A tryptophan sits on one strand of small ribosomal subunit protein uS11 from Thermosipho melanesiensis, offering a broad aromatic face next to a run of small residues. That surface is the target for a minibinder of 69 residues.

Target sequence: MAKKTRRVVKRKKKIAVDHGVVHIKSSYNNTIITLTDPDGKVITWGSGGTAGFQGTRKGTPYAAQLAADQVAKEAVKLGIKKVDILVKGPGSGREAAIRTFQAAGLEIGTIKDVTPIPFNGCRPKKKRV

Starting binder: MFDNVDIIEEDDLVIMRAFDKGELIMIFRYDKETGIIFATSIVGDYSIEEVEEIYEEGLEEFREYLKEQ

Modelled complex:
Amino acid sequence: MAKKTRRVVKRKKKIAVDHGVVHIKSSYNNTIITLTDPDGKVITWGSGGTAGFQGTRKGTPYAAQLAADQVAKEAVKLGIKKVDILVKGPGSGREAAIRTFQAAGLEIGTIKDVTPIPFNGCRPKKKRV
Amino acid sequence: MFDNVDIIEEDDLVIMRAFDKGELIMIFRYDKETGIIFATSIVGDYSIEEVEEIYEEGLEEFREYLKEQ
């Protein structure tokens, strides 16, 4: 961008977002965390996961914690005060991420598991090869 | 979706940058000591579905690269 708008901006927070929605999608080796406004428009996001190799020193919960911390800090910088959390997926990072948002000083409204529900006839999960 | 990537290898990190039409849209970072991949977006005009789709595509490509190393 060749020209810059230089204004004294204090806490110029324009989308007037004081309530956000955190979408946590977790799997066994990856967690993606997306902060949106109440209408679902993405504000920021982060992710943490492993490369899938055996023997990593730090697991998926640690990666999820780091990703959640990044997103939470950005939310605070934007002036967001309260978030609802929507969690999807079975991964172990979901609890670590939720705890990180709680520790970040954001007010947590609802925490809701929105994992798509399979049919009642549970089929065994096959190992992917 | 993106149309090219570049990869930067350093002693402690591998970085993959994903571009679409010359615009940097996502950066993946692999920390060699921890085995953790982080990703961040550069532009925030995407929907949650678009971000997830771009991320999953890029993550698969990055994991493939790392697996070959």

Every structure and binding effect described here is computed, and none is measured.

The binder's fourth strand makes backbone hydrogen bonds to target S47, G49 and A51, while its side chains reach the tryptophan, W45, and the target helix bearing Y62, A63 and L66. The binder's helix lies across target H23, K25, N30 and I32. Each trial changes the parent sequence, meaning the best binder so far. Changed residues always belong to the binder, and the partners they touch belong to the target.

## Trial 1: F38->G, Y46->A, L59->Y

F38 rests on target L66, Y46 grazes V42, and L59 lies against N30. Scored against the target, the variant shows about the same predicted affinity, so the parent sequence stays. G38 gives up L66, while Y59 adds G49 and a hydrogen bond to the T50 backbone. Loss and gain may cancel.

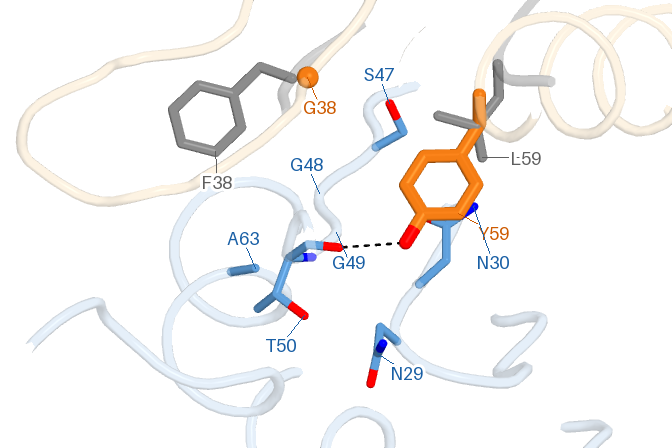
L59->Y and F38->G near target N30, G49 and T50, with old side chains gray, new ones orange and target residues blue. Dashes in these pictures mark polar contacts in a single prediction; only those that persist from model to model count as bonds in the text.

## Trial 2: G35->Y, I36->F, A39->H

On the fourth strand, G35 pairs with target A51, I36 touches Y62 and A63, and A39 meets W45 and S47. The predicted affinity roughly equals that of the parent sequence, which is retained. F36 adds T50 and G59, and H39 hydrogen-bonds along W45 to S47. Contacts lost from the binder's helix may offset these additions.

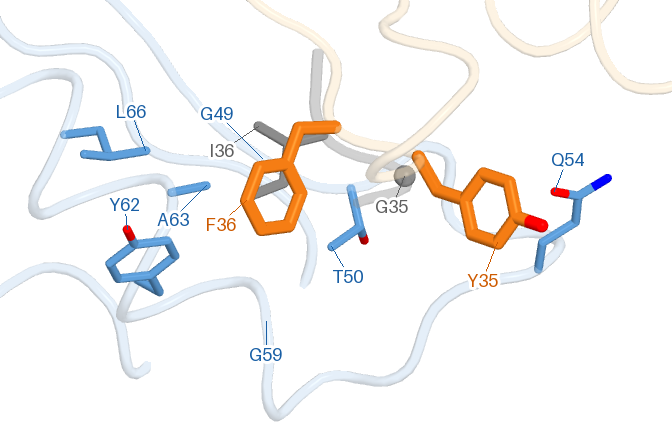
I36->F and G35->Y beside target T50, G59, Y62 and A63.

## Trial 3: I37->M, R63->E

I37 pairs with target G49 and covers T50 and A51, while the helix residue R63 hydrogen-bonds to N29 and T50. With these changes, the binder is expected to track the parent sequence closely, and neither is kept. Its placement on the target is uncertain, so contacts cannot explain the result.

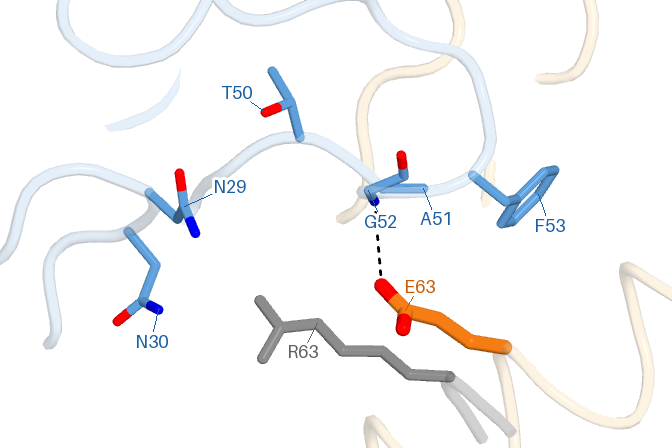
R63->E with target N29, T50 and A51.

## Trial 4: I36->Y, T40->E, I48->E

I36 touches target Y62 and A63, T40 skims W45 and Q70, and the helix residue I48 sits on H23 and T34. Predicted recognition of the target is poorer, and the variant is dropped. No reliable pose emerges, so a penalty for placing charge at a packing position is only a guess.

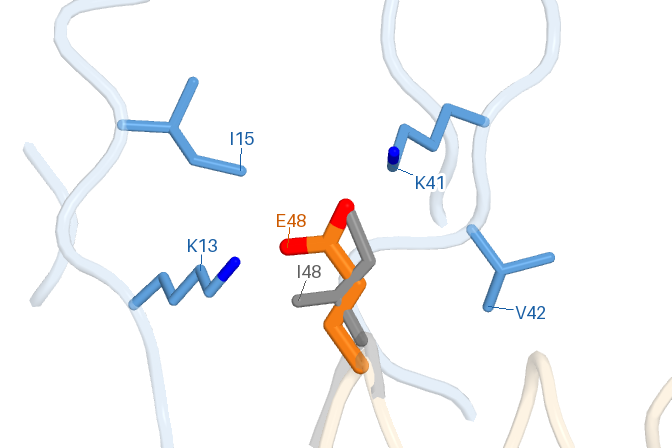
I48->E near target K13, I15, K41 and V42, with the old binder laid onto the new pose.

## Trial 5: I36->L, S41->G, Y55->H

I36 contacts target Y62 and A63, and S41 brushes W45. From the helix, Y55 leans on I32 and W45 and hydrogen-bonds to N30 and S47. Predicted binding improves greatly, and this becomes the parent sequence.

L36 adds T50 and G59, the smaller H55 still bonds to N30 and S47, and binder F38 gains target A63. Leucine branches farther from the backbone than isoleucine, which may fit it better between the target's strand and helix, although no single change can take the credit.

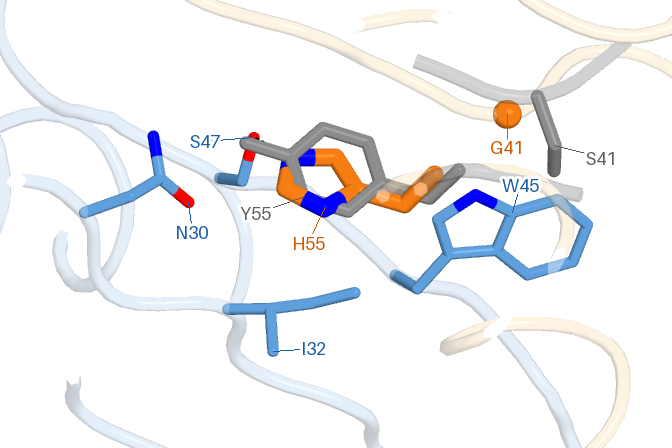
Y55->H and S41->G with target N30, I32, W45 and S47.

## Trial 6: L36->N, I37->Y

L36 nestles among target T50, G59, Y62 and A63, and I37 covers T50 and A51. The computed result is a loss in affinity, and both changes are discarded. Y37 keeps the backbone pairing with G49, but N36 makes only glancing contact. A polar amide probably replaces leucine's nonpolar packing poorly.

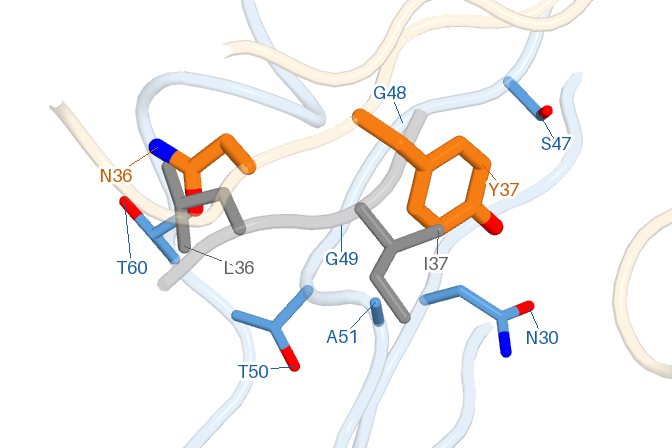
I37->Y and L36->N near target N30, G49, T50 and T60.

## Trial 7: L36->I, I37->L, T40->I

L36 spans target T50 to Y62, I37 lies on T50 and A51, and T40 lightly meets W45, G46 and Q70. Predicted affinity trails that of the parent sequence, which stands. I36 loses T50 and G59, L37 loses A51, and binder G35 no longer pairs with target A51. Since leucine and isoleucine are isomers, shape seems to matter beyond hydrophobicity.

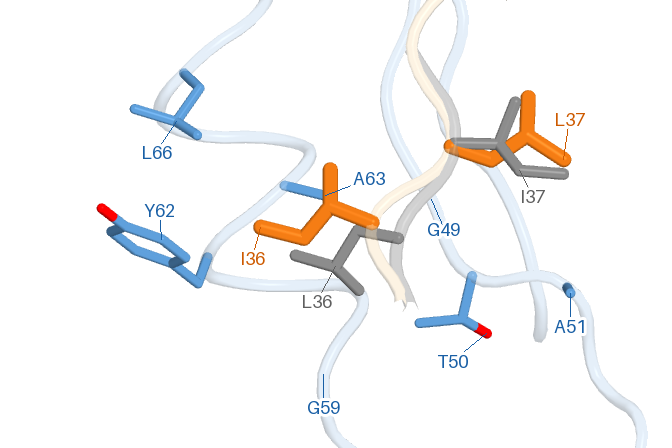
I37->L and L36->I with target T50, A51, G59 and Y62.

## Trial 8: G41->M, Y46->W, E52->Y

G41 grazes target W45, the loop residue Y46 rests on it, and E52 forms salt bridges with K25 and K88. This binder is expected to underperform the parent sequence slightly and is set aside. M41 gains packing along I43 to W45, but W46 leaves W45. Y52 still lies on K25 and I32 without a charge to pair with the lysines, which may tip the balance.

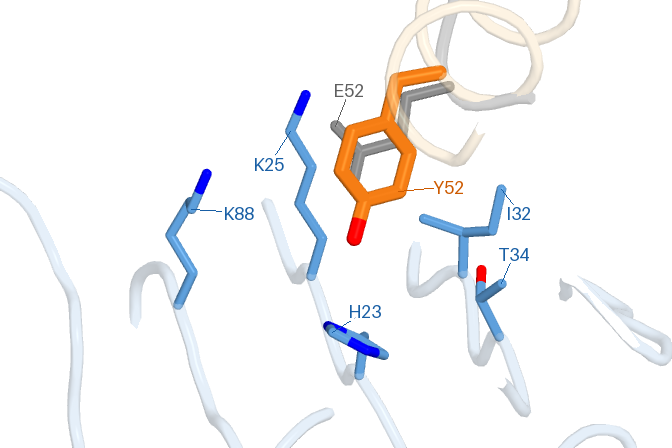
E52->Y near target K25, I32 and K88.

## Trial 9: G41->L, I42->E, I48->M

G41 and I42 only brush target W45, while I48 contacts H23 and T36. Modelled recognition is essentially intact, and the parent sequence remains. L41 settles on W45, E42 has no lasting partner, and M48 adds T34 and V42. Binder L36, I37 and E52 each lose some packing, perhaps cancelling the benefit.

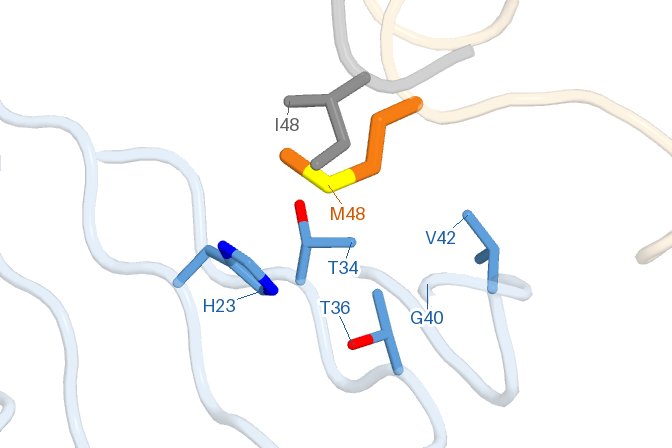
I48->M with target H23, T34, T36 and V42.

## Trial 10: L36->S, A39->Q

L36 fills the space among target T50, G59, Y62 and A63, and A39 pairs with the S47 backbone. Predicted binding suffers badly, so neither change survives. Q39 adds a hydrogen bond to S47, while S36 trades its packing for a bond to the G59 backbone. Binder F38 also loses target G48 and A63. New hydrogen bonds apparently cannot repay the lost nonpolar contact.

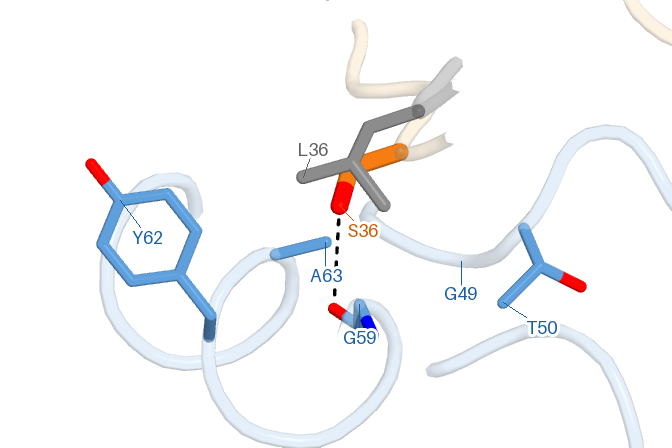
L36->S among target T50, G59, Y62 and A63.

## Trial 11: I37->E, E52->N, H55->Y

I37 covers target T50 and A51, E52 pairs with K25 and K88, and H55 hydrogen-bonds to N30 and S47. The variant shows a predicted loss in affinity and is not kept. E37 preserves the old contacts, but N52 forfeits the salt bridges and Y55 lacks the bond to N30. Lost charge pairing plausibly contributes, as in trial 8.

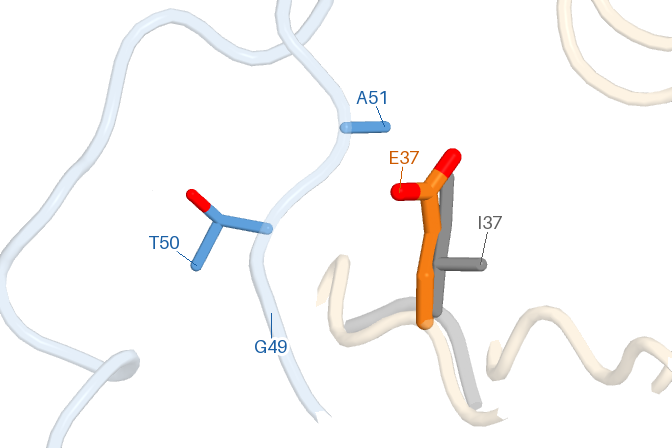
I37->E beside target G49, T50 and A51.

## Trial 12: V43->A, R63->K

The loop residue V43 has no stable partner, while R63 hydrogen-bonds to the backbone of target N29, T50 and A51. Computed affinity about matches that of the parent sequence, which stays. A43 makes only faint contact, and K63 simply rests on A51, suggesting that arginine's hydrogen bonds are dispensable.

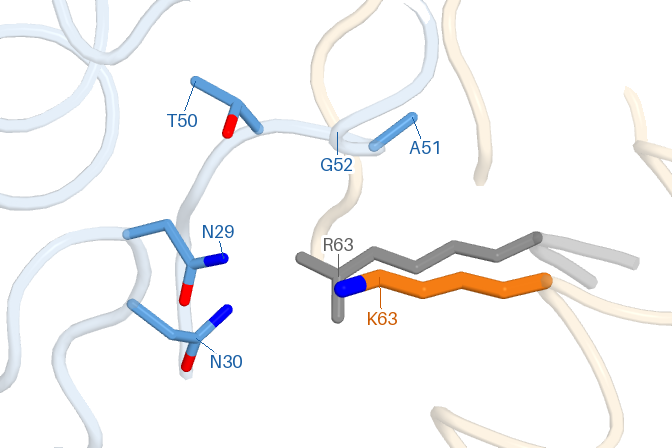
R63->K near target N29, T50 and A51.

## Trial 13: F38->Y, I48->Y, R63->W

F38 lies on target G48, A63 and L66, I48 meets H23 and T36, and R63 bonds to N29, T50 and A51. With these changes, the binder is expected to bind less well than the parent sequence and is dropped. Y38 loses G48, Y48 exchanges T36 for T34, and W63 holds only A51. Binder L36 also slips off target A63, so the added bulk may disturb the strand's seating.

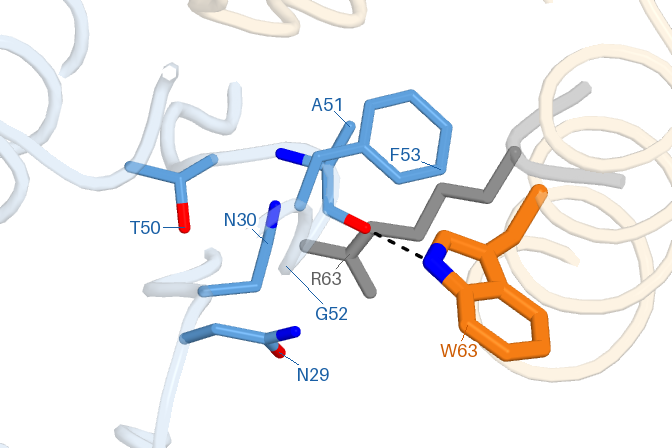
R63->W with target N29, A51 and F53.

## Trial 14: R63->K, K67->R

R63 bonds to target N29, T50 and A51, while K67, near the helix end, has no consistent contact. Predicted recognition is slightly better, and both changes enter the parent sequence. K63 rests on A51, and R67 reaches F53. Because R63->K brings no evident gain in trial 12, the likelier contributor is R67, whose flat guanidinium group suits an aromatic neighbor.

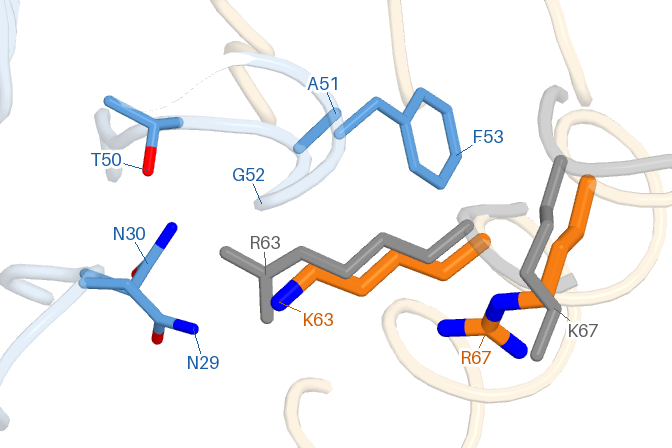
R63->K and K67->R near target N29, A51 and F53.

## Trial 15: L36->Y, H55->S

L36 contacts target T50, G59, Y62 and A63, and H55 touches I32, W45 and S47. Predicted binding is largely unaffected, and the parent sequence holds. Y36 retains most of leucine's partners, while S55 keeps only I32. Position 36 seems able to accept a ring, though new hydrogen bonds from binder T40 and G41 may mask a cost.

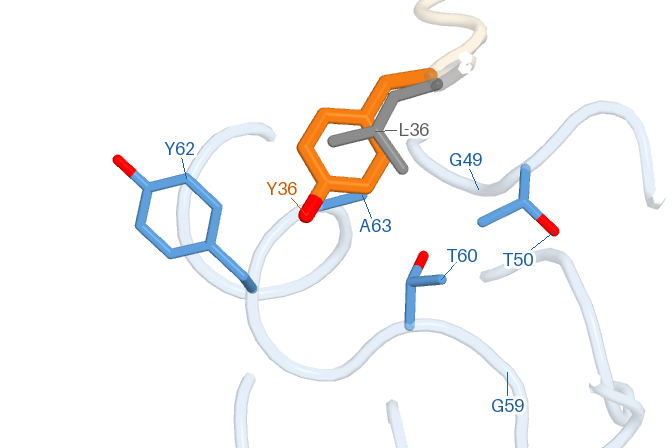
L36->Y among target T50, T60, Y62 and A63.

## Trial 16: T40->K, V51->I, E60->R

T40 skims target W45 and Q70. On the helix, V51 sits against V42 and W45, and E60 has no regular partner. The variant shows a gain in computed affinity and becomes the parent sequence. The new side chains keep the same contacts, while binder A39 gains a bond to target S47. The larger I51 may fit more snugly, or the added positive charge may matter, but the contacts do not settle this.

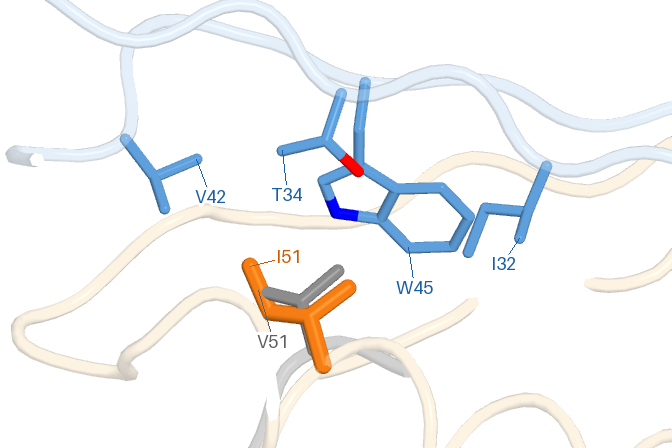
V51->I with target I32, V42 and W45.

## Trial 17: M26->L, L36->I, I37->L

M26, on the third strand, touches target W45, L36 lies among T50, G59, Y62 and A63, and I37 covers A51. Predicted affinity falls far below that of the parent sequence, and the changes are rejected. L26 keeps W45, but I36 holds only Y62 and L37 leaves A51. As in trial 7, binder G35 and F38 also lose contacts, suggesting that this pair of swaps unseats the strand.

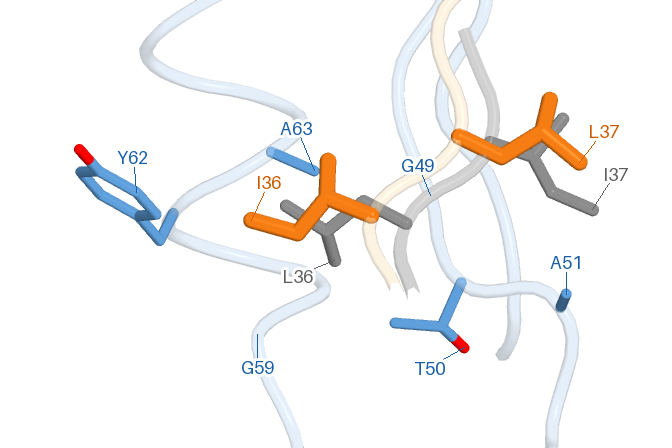
L36->I and I37->L beside target T50, A51, Y62 and A63.

## Trial 18: V43->A, I51->V, K63->R

V43 now touches target V42, I51 meets V42 and W45, and K63 contacts N29, T50 and A51. Modelled recognition is poorer, so the parent sequence is retained. A43 leaves V42, V51 keeps its partners, and R63 regains backbone bonds. Thinner packing around target V42 and W45 may be responsible, which would agree with trial 16.

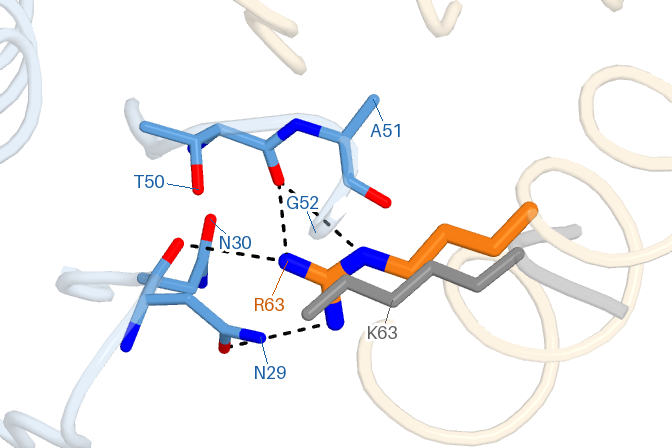
K63->R near target N29, T50 and A51.

## Trial 19: G35->Q, A39->T, H55->I

G35 pairs with target A51, A39 pairs with S47 and touches W45, and H55 meets I32 and W45 while bonding to S47. This binder is expected to outbind the parent sequence slightly, and it takes that role. Q35 preserves the pairing, T39 hydrogen-bonds to S47 through its hydroxyl, and I55 lies on I32 and S47. Binder G41 gains backbone pairing with target W45. Threonine favors strands and may steady this one while taking over histidine's polar role.

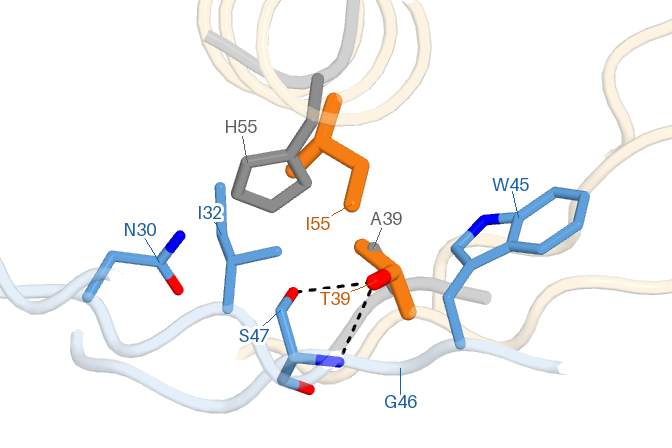
H55->I and A39->T with target I32, W45 and S47.

## What the target wants

The best design is that of trial 19, predicted to bind far better than the start. It carries G35->Q, I36->L, A39->T, T40->K, S41->G, V51->I, Y55->I, E60->R, R63->K and K67->R.

Final binder: MFDNVDIIEEDDLVIMRAFDKGELIMIFRYDKETQLIFTKGIVGDYSIEEIEEIIEEGLREFKEYLREQ

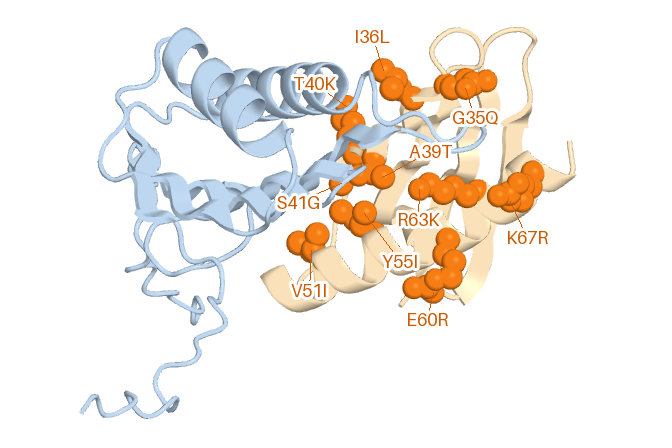
The whole final complex, with the target pale blue, the binder pale orange and side chains that differ from the start as orange spheres.

Because changes always come in groups, preferences at single positions are inferences. The predictions favor a binder strand whose backbone pairs, at positions 35, 37, 39 and 41, with target A51, G49, S47 and W45. On that strand they favor leucine at 36, reaching target T50, G59, Y62 and A63, followed by isoleucine at 37, phenylalanine at 38 and a small residue such as threonine at 39. An aromatic ring at 36 is sometimes tolerated.

Along the binder's helix, they favor nonpolar residues at 48 and 51, particularly isoleucine at 51 against target V42 and W45, glutamate at 52 near K25 and K88, and perhaps arginine at 67 on F53. Binder positions 55 and 63 are more permissive, with isoleucine and lysine serving in the best design.

The predictions argue against small polar residues at binder position 36, isoleucine at 36 combined with leucine at 37, removing the charge at 52, and adding aromatic bulk at 38, 48 and 63 together. Overall, they favor well-fitted nonpolar packing around a paired strand over extra side-chain hydrogen bonds.